# Side-chain swaps in a minibinder against a Veillonella PPC domain

An arginine projects from a helix of the target, the PPC domain-containing protein from Veillonella, one turn from a glutamate. This helix and the nearby strands and loops formed the site for a 71-residue helical minibinder.

Target sequence: MQYKRLSNTHIAFRLNPGEELVSSIETIARKEGVTSAMIQGLGATNDIVLETYHADEKKYYHHRLTGDFEITSITGTIDQLNDDYYAHLHITIADQEGNSHGGHLTSAVISVTAEMILTLLPEDIHRGYDKEADLNLWQLDK

Starting binder: MTAREQLRLFVKRFADRLDVKSEDRRVLWRKLNDAVMAYAERKGMNNGESYKAKQRGVRFFKLELRARRAQ

In silico complex, binder last:
């Protein structure tokens, strides 16, 4: 992978074929001391695991897709859970017929490239476990 | 042992069972994702715990791959 700190608030990075997207984002974030950021990006993947939430069961289902996909959108946040790194990533991909698939990103193997910008936020956001949602949510009111 | 330390050990032992030098990286990542999802299920993790375990699992596995390929 390659990355460059463009300013006090922006980091650009590019992944190579065979690199995994989620773990690579964490690697760069830890290396650069990023504790609060937005993520935006695009690229291509040939092996991806997505999750979708089924509200009636309160469960996530995994979807594995293989083939040539355009990554049309990577959107996410970096913040803190129990004083440690937490990333929340969603992704949209397009297949060779132009149909879209998307959801919560569990992992993606890069086929050609992935190009991303981290926009660093001036203050940390902290998460806590929310019992009603059964998820680690932002705590913005304290 | 903390839940984080238990998962780290699990990923290390899991990586010992793989041919990390000759296996296709896509196969390695698929096998890891399956293993971590099964681990979370066996531990009775809720959605918040499972999410964090999967994220930690891919991170710990990337570290194991780097270490083993440097040998």
């Amino acid at each position: 992978m390659q990355y460059k700190r463009l300013s006090n608030t922006h980091i650009a990075f590019r992944l190579n074929p065979g690199e995994e997207l989620v773990s690579s984002i964490e690697t760069i974030a830890r290396k650069e001391g990023v504790t609060s950021a937005m993520i935006q990006g695009l690229g291509a993947t040939n092996d991806i695991v997505l999750e979708t939430y089924h509200a009636d069961e309160k469960k996530y289902y995994h979807h594995r897709l293989t083939g040539d996909f355009e990554i049309t959108s990577i959107t996410g946040t970096i913040d803190q859970l129990n004083d440690d790194y937490y990333a929340h990533l969603h992704i949209t991909i397009a297949d060779q017929e132009g149909n879209s698939h998307g959801g919560h990103l569990t992992s993606a193997v890069i086929s050609v490239t992935a190009e991303m910008i981290l926009t660093l936020l001036p203050e940390d956001i902290h998460r806590g476990y929310d019992k009603e949602a059964d998820l680690n949510l932002w705590q913005l009111d304290k | 042992m903390t839940a984080r330390e238990q998962l780290r050990l699990f990923v290390k032992r899991f990586a010992d069972r793989l041919d990390v030098k000759s296996e296709d990286r896509r196969v390695l990542w698929r096998k890891l994702n399956d293993a971590v999802m099964a681990y979370a299920e066996r531990k009775g993790m809720n959605n918040g715990e499972s999410y964090k375990a999967k994220q930690r699992g891919v991170r710990f596995f990337k570290l194991e791959l780097r270490a083993r390929r440097a040998q």

All structures and outcomes here reflect a model's predictions, and none was measured in a laboratory. Each step was made on the template, the best design up to that point, and compared with it.

## Step 1: R59Y

R59Y gave a large predicted gain. On binder helix 3, arginine had rested against target E26 and T27, close to the like charge of target R30. Tyrosine packed against all three, probably replacing repulsion with a broad contact. This variant became the template.

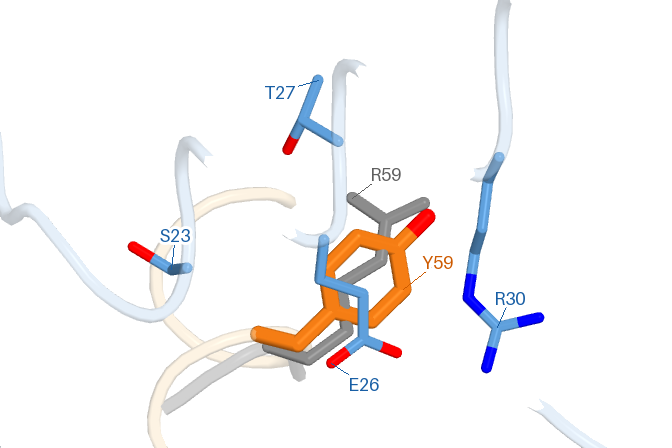
R59Y, with the old side chain gray, the new one orange, and target S23, E26, T27 and R30 blue. In every panel, a dashed line is a polar contact in that particular model; the discussion ignores those that don't recur across predictions.

## Step 2: Q55W

Q55W ranked far lower and was dropped. The helix 3 glutamine had hydrogen-bonded to the backbone of target A87. The variant could not be placed reliably, but tryptophan may have been too bulky there.

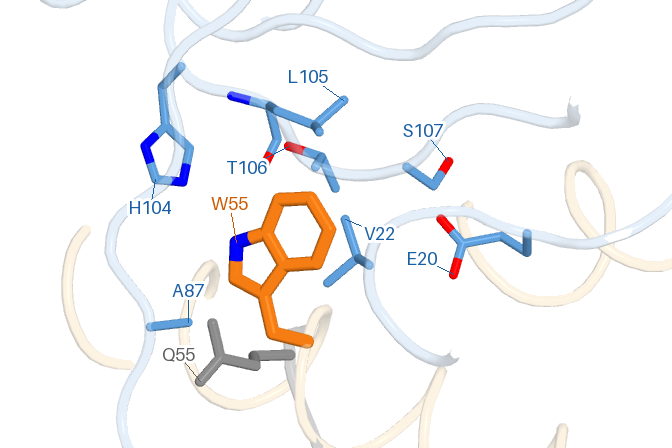
Q55W laid onto the earlier pose, near target V22, A87 and H104.

## Step 3: Y59Q

With Y59Q, predicted affinity fell sharply. No dependable pose emerged, though glutamine presumably could not cover target E26, T27 and R30 as the ring had. Tyrosine stayed.

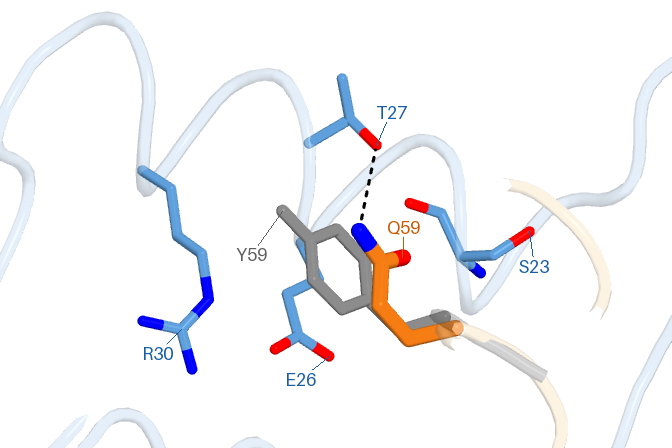
Y59Q beside target E26, T27 and R30.

## Step 4: N46I and Q55I

Together, N46I and Q55I were expected to reduce affinity greatly, and neither was kept. They removed amides that had hydrogen-bonded to target Y129 and the target A87 backbone, respectively. The new pose was uncertain, and the loss could not be assigned to either swap.

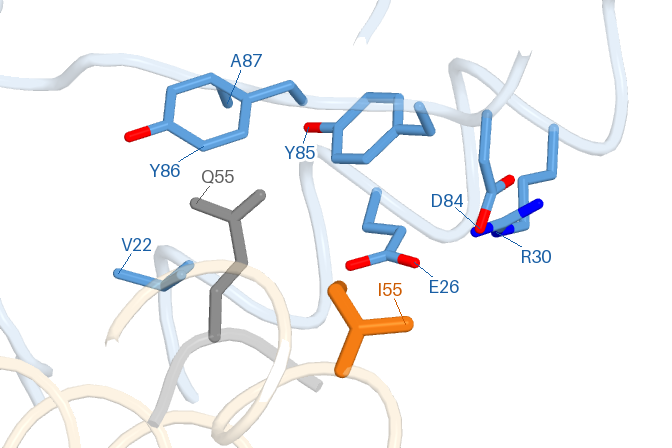
Q55I overlaid on the earlier pose, near target V22, Y86 and A87.

## Step 5: V58A

V58A ranked higher and entered the template. Valine on helix 3 had pressed against target V22 and S23, whereas alanine only grazed target E20 and S23. Binder R56 gained packing with target E26, and binder K62 a salt bridge to target E19, although some packing elsewhere was lost. The smaller side chain may have let the helix settle better.

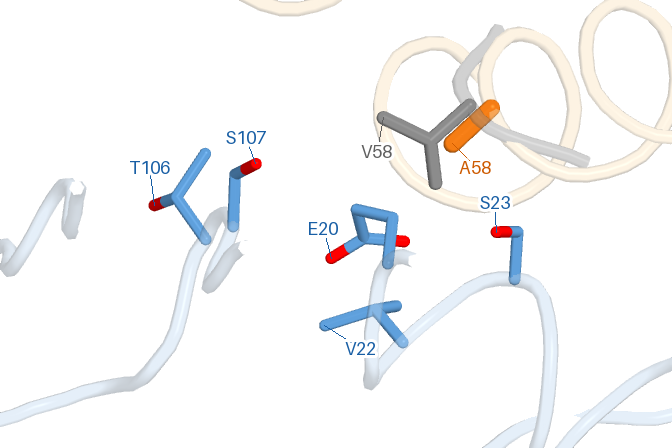
V58A facing target E20, V22 and S23.

## Step 6: R56S

R56S left predicted affinity about level and was not adopted. Serine gave up arginine's salt bridges to target E26 and D84 and its hydrogen bond to the target Y85 backbone. Binder K52 took over that bond, perhaps compensating.

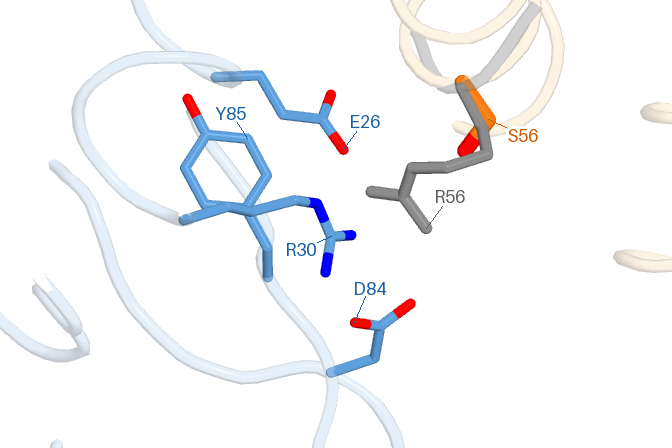
R56S near target E26, D84 and Y85.

## Step 7: K52Q

K52Q ranked about the same, so lysine remained. It had only brushed target L81 and N82 from helix 3. Glutamine lay against target L81 and Y86, but that packing brought no evident benefit.

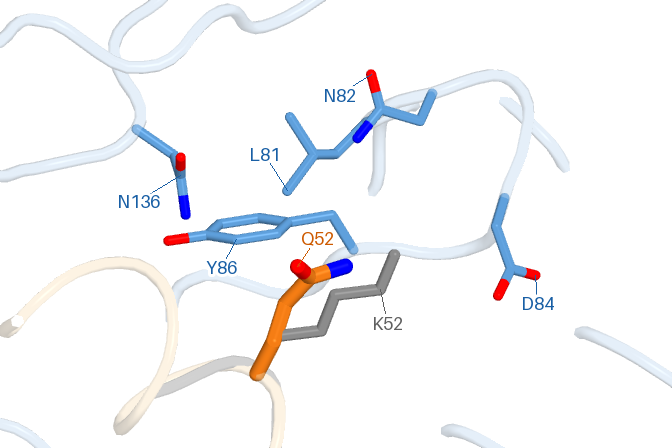
K52Q with target L81, N82 and Y86.

## Step 8: R30H

The binder swap R30H made no appreciable difference to the ranking. On helix 2, arginine had paired with target D47 while lying near the positive target R64. Histidine hydrogen-bonded to that arginine, but the salt bridges from binder positions 30 and 34 disappeared. These effects may have cancelled, and the template stood.

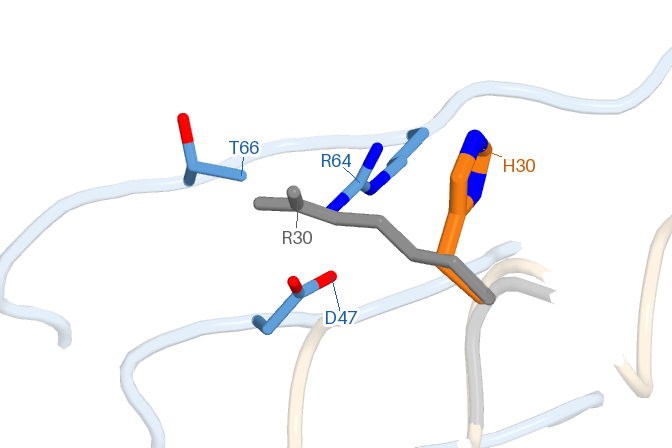
Binder R30H beside target D47 and R64.

## Step 9: Y59S

Y59S was expected to be a much weaker binder and was discarded. Serine scarcely reached target S23 and E26, and neighbouring binder R56 also lost contacts. As with glutamine, a polar group seemed a poor substitute for the ring.

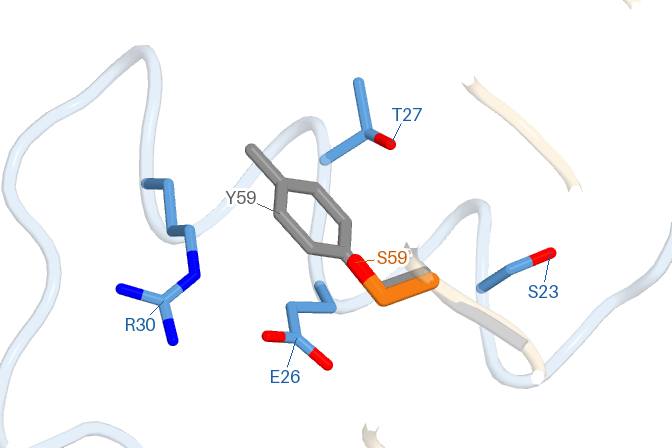
Y59S opposite target S23, E26, T27 and R30.

## Step 10: N33S

Predicted affinity held steady with N33S, which was set aside. The helix 2 hydrogen bond to target S107 vanished, while binder R26 gained a salt bridge to target D47. The original bond was apparently dispensable or offset.

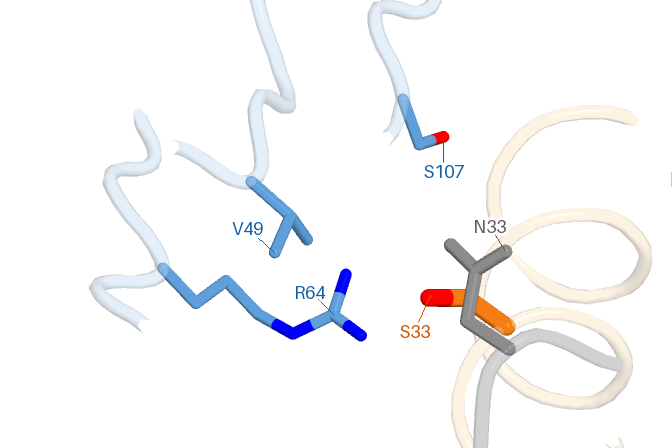
N33S near target V49, R64 and S107.

## Step 11: N46V

Binder N46V brought a large predicted loss and was rejected. Asparagine, in the loop before helix 3, had contacted target Y129; the valine variant had no trustworthy pose. Asparagine often favors turns and helix starts, so a branched hydrophobic residue may have disturbed the local backbone.

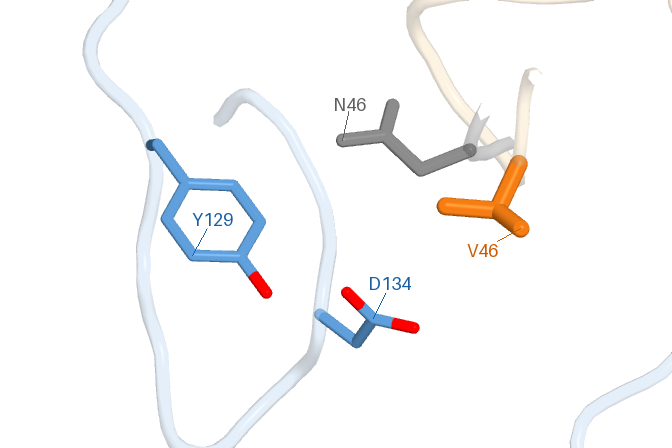
Binder N46V with target Y129 and D134.

## Step 12: Y51Q and R66E

The pair Y51Q and R66E was expected to enhance affinity, and both helix 3 swaps were carried forward. Tyrosine had leaned on target Y86 and H104, hydrogen-bonding to that histidine and the target A87 backbone. Glutamine bonded to target E51 and H104 and lay against target Y60, plausibly suiting this polar patch. Binder position 66 made no lasting contact before or after, though its charge reversal could have mattered. Neither swap was tested alone.

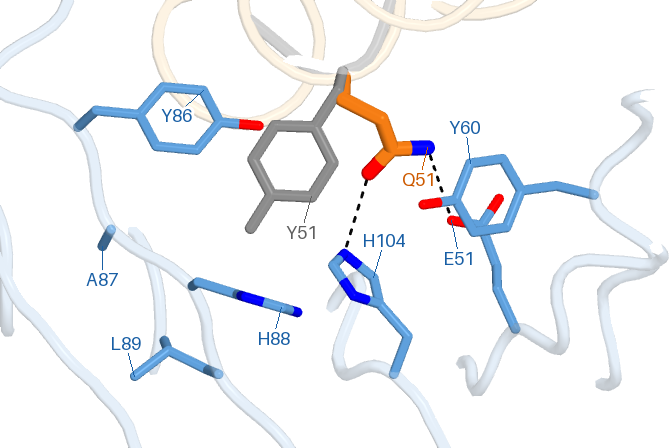
Y51Q among target E51, Y60, Y86 and H104.

## Step 13: K62L

K62L ranked alongside the template, which kept its lysine. Leucine, late in helix 3, still touched target S23 but lost target S24, T27 and the E19 salt bridge. Those contacts seemingly contributed little on balance.

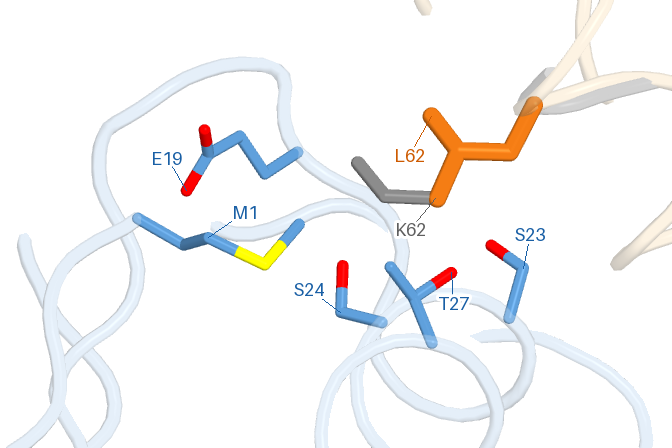
K62L near target E19, S23, S24 and T27.

## Step 14: R25E and R30Y

Combining R25E and R30Y on binder helix 2 was predicted to be neutral, and neither was retained. Position 25 met target G18 with either charge. Tyrosine removed a like-charge pairing with target R64 and added contact with target V49, so the contacts left the lack of gain unexplained.

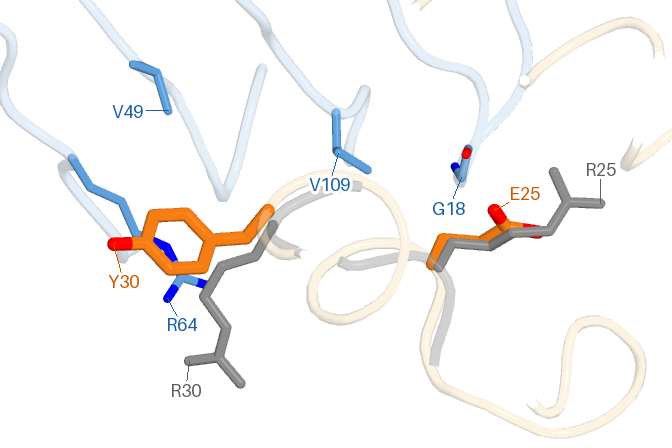
Binder R30Y and R25E with target G18, V49 and R64.

## Step 15: N47T

With N47T the ranking hardly moved, and asparagine stayed. At the start of helix 3, threonine preserved the hydrogen bonds to target D134 and the target K58 backbone, adding contact with target Y53 and L135. Either small polar residue appeared to serve.

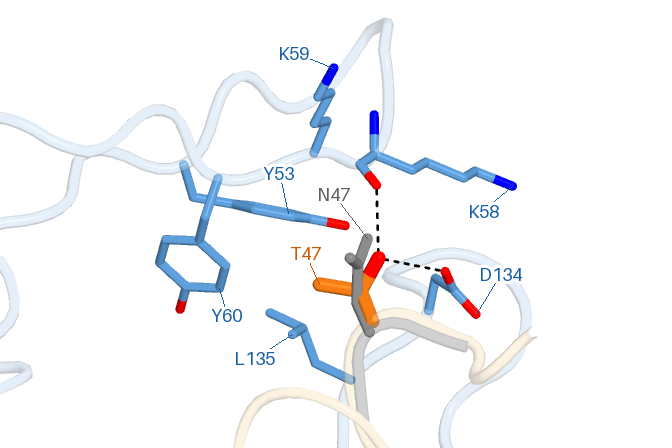
N47T among target Y53, K58, Y60 and D134.

## Step 16: Q51R

Q51R was expected to bind about as well as the template and did not replace it. Arginine turned the hydrogen bond with target E51 into a salt bridge and still bonded to target H104. Keeping the same partners may explain the tie.

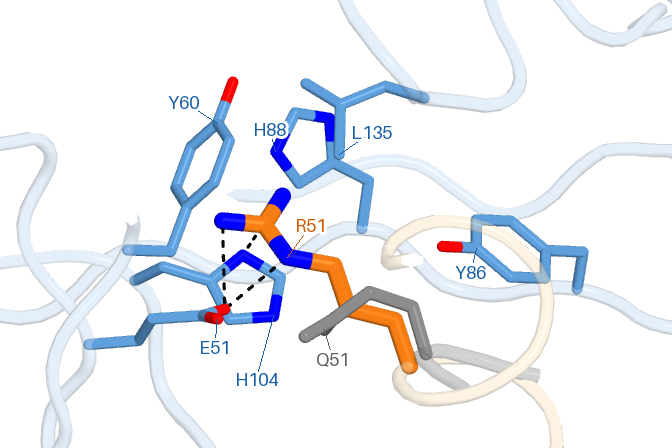
Q51R beside target E51, H104 and L135.

## Step 17: R56M and Y59E

Predicted affinity fell with R56M and Y59E, and both were left behind. Methionine lost arginine's salt bridges, while glutamate replaced the ring with a negative charge near target E26. Earlier single swaps pointed to position 59 as the likelier cause, but this step did not separate the two.

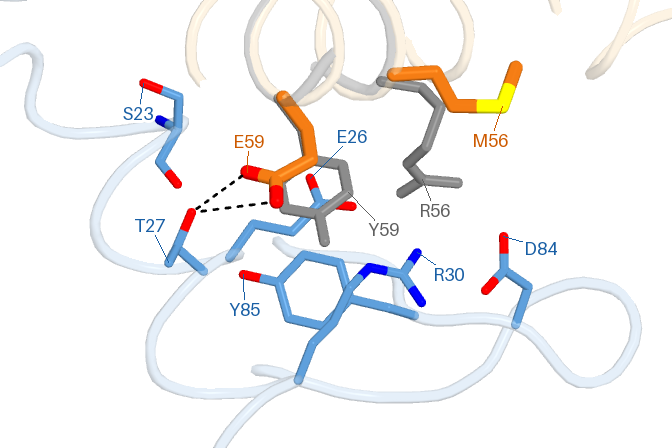
Y59E and R56M near target E26, T27, R30 and D84.

## The final design

The best design came from step 12. It carried Y51Q, V58A, R59Y and R66E and ranked far higher than the start.

Final sequence: MTAREQLRLFVKRFADRLDVKSEDRRVLWRKLNDAVMAYAERKGMNNGESQKAKQRGAYFFKLELEARRAQ

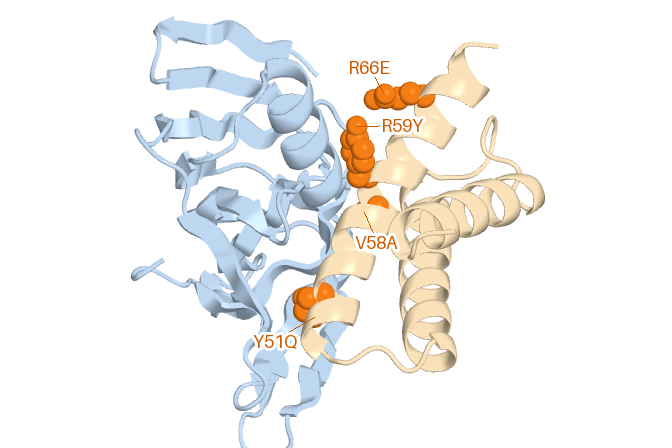
The final complex, with the target pale blue, the binder pale orange, and side chains that differ from the start as orange spheres.

## What this target wants from a binder

The predictions favored an interface carried by binder helix 3 and the preceding loop. They preferred tyrosine at 59 across target E26, T27 and R30, a small alanine at 58, glutamine at 55 to reach the target A87 backbone, and asparagine at 46. At binder 51, glutamine and arginine served equally as polar partners for target E51 and H104, although the gain over tyrosine was seen only together with R66E.

They disfavored arginine, glutamine or serine at binder 59, tryptophan at 55 and valine at 46. Glutamate at 59 and isoleucine at 46 or 55 were suspect, but appeared only in paired swaps. Binder positions 25, 30, 33, 47, 52 and 62 tolerated the swaps tried, and 56 tolerated serine, so an individual salt bridge or hydrogen bond was a poor guide to predicted affinity.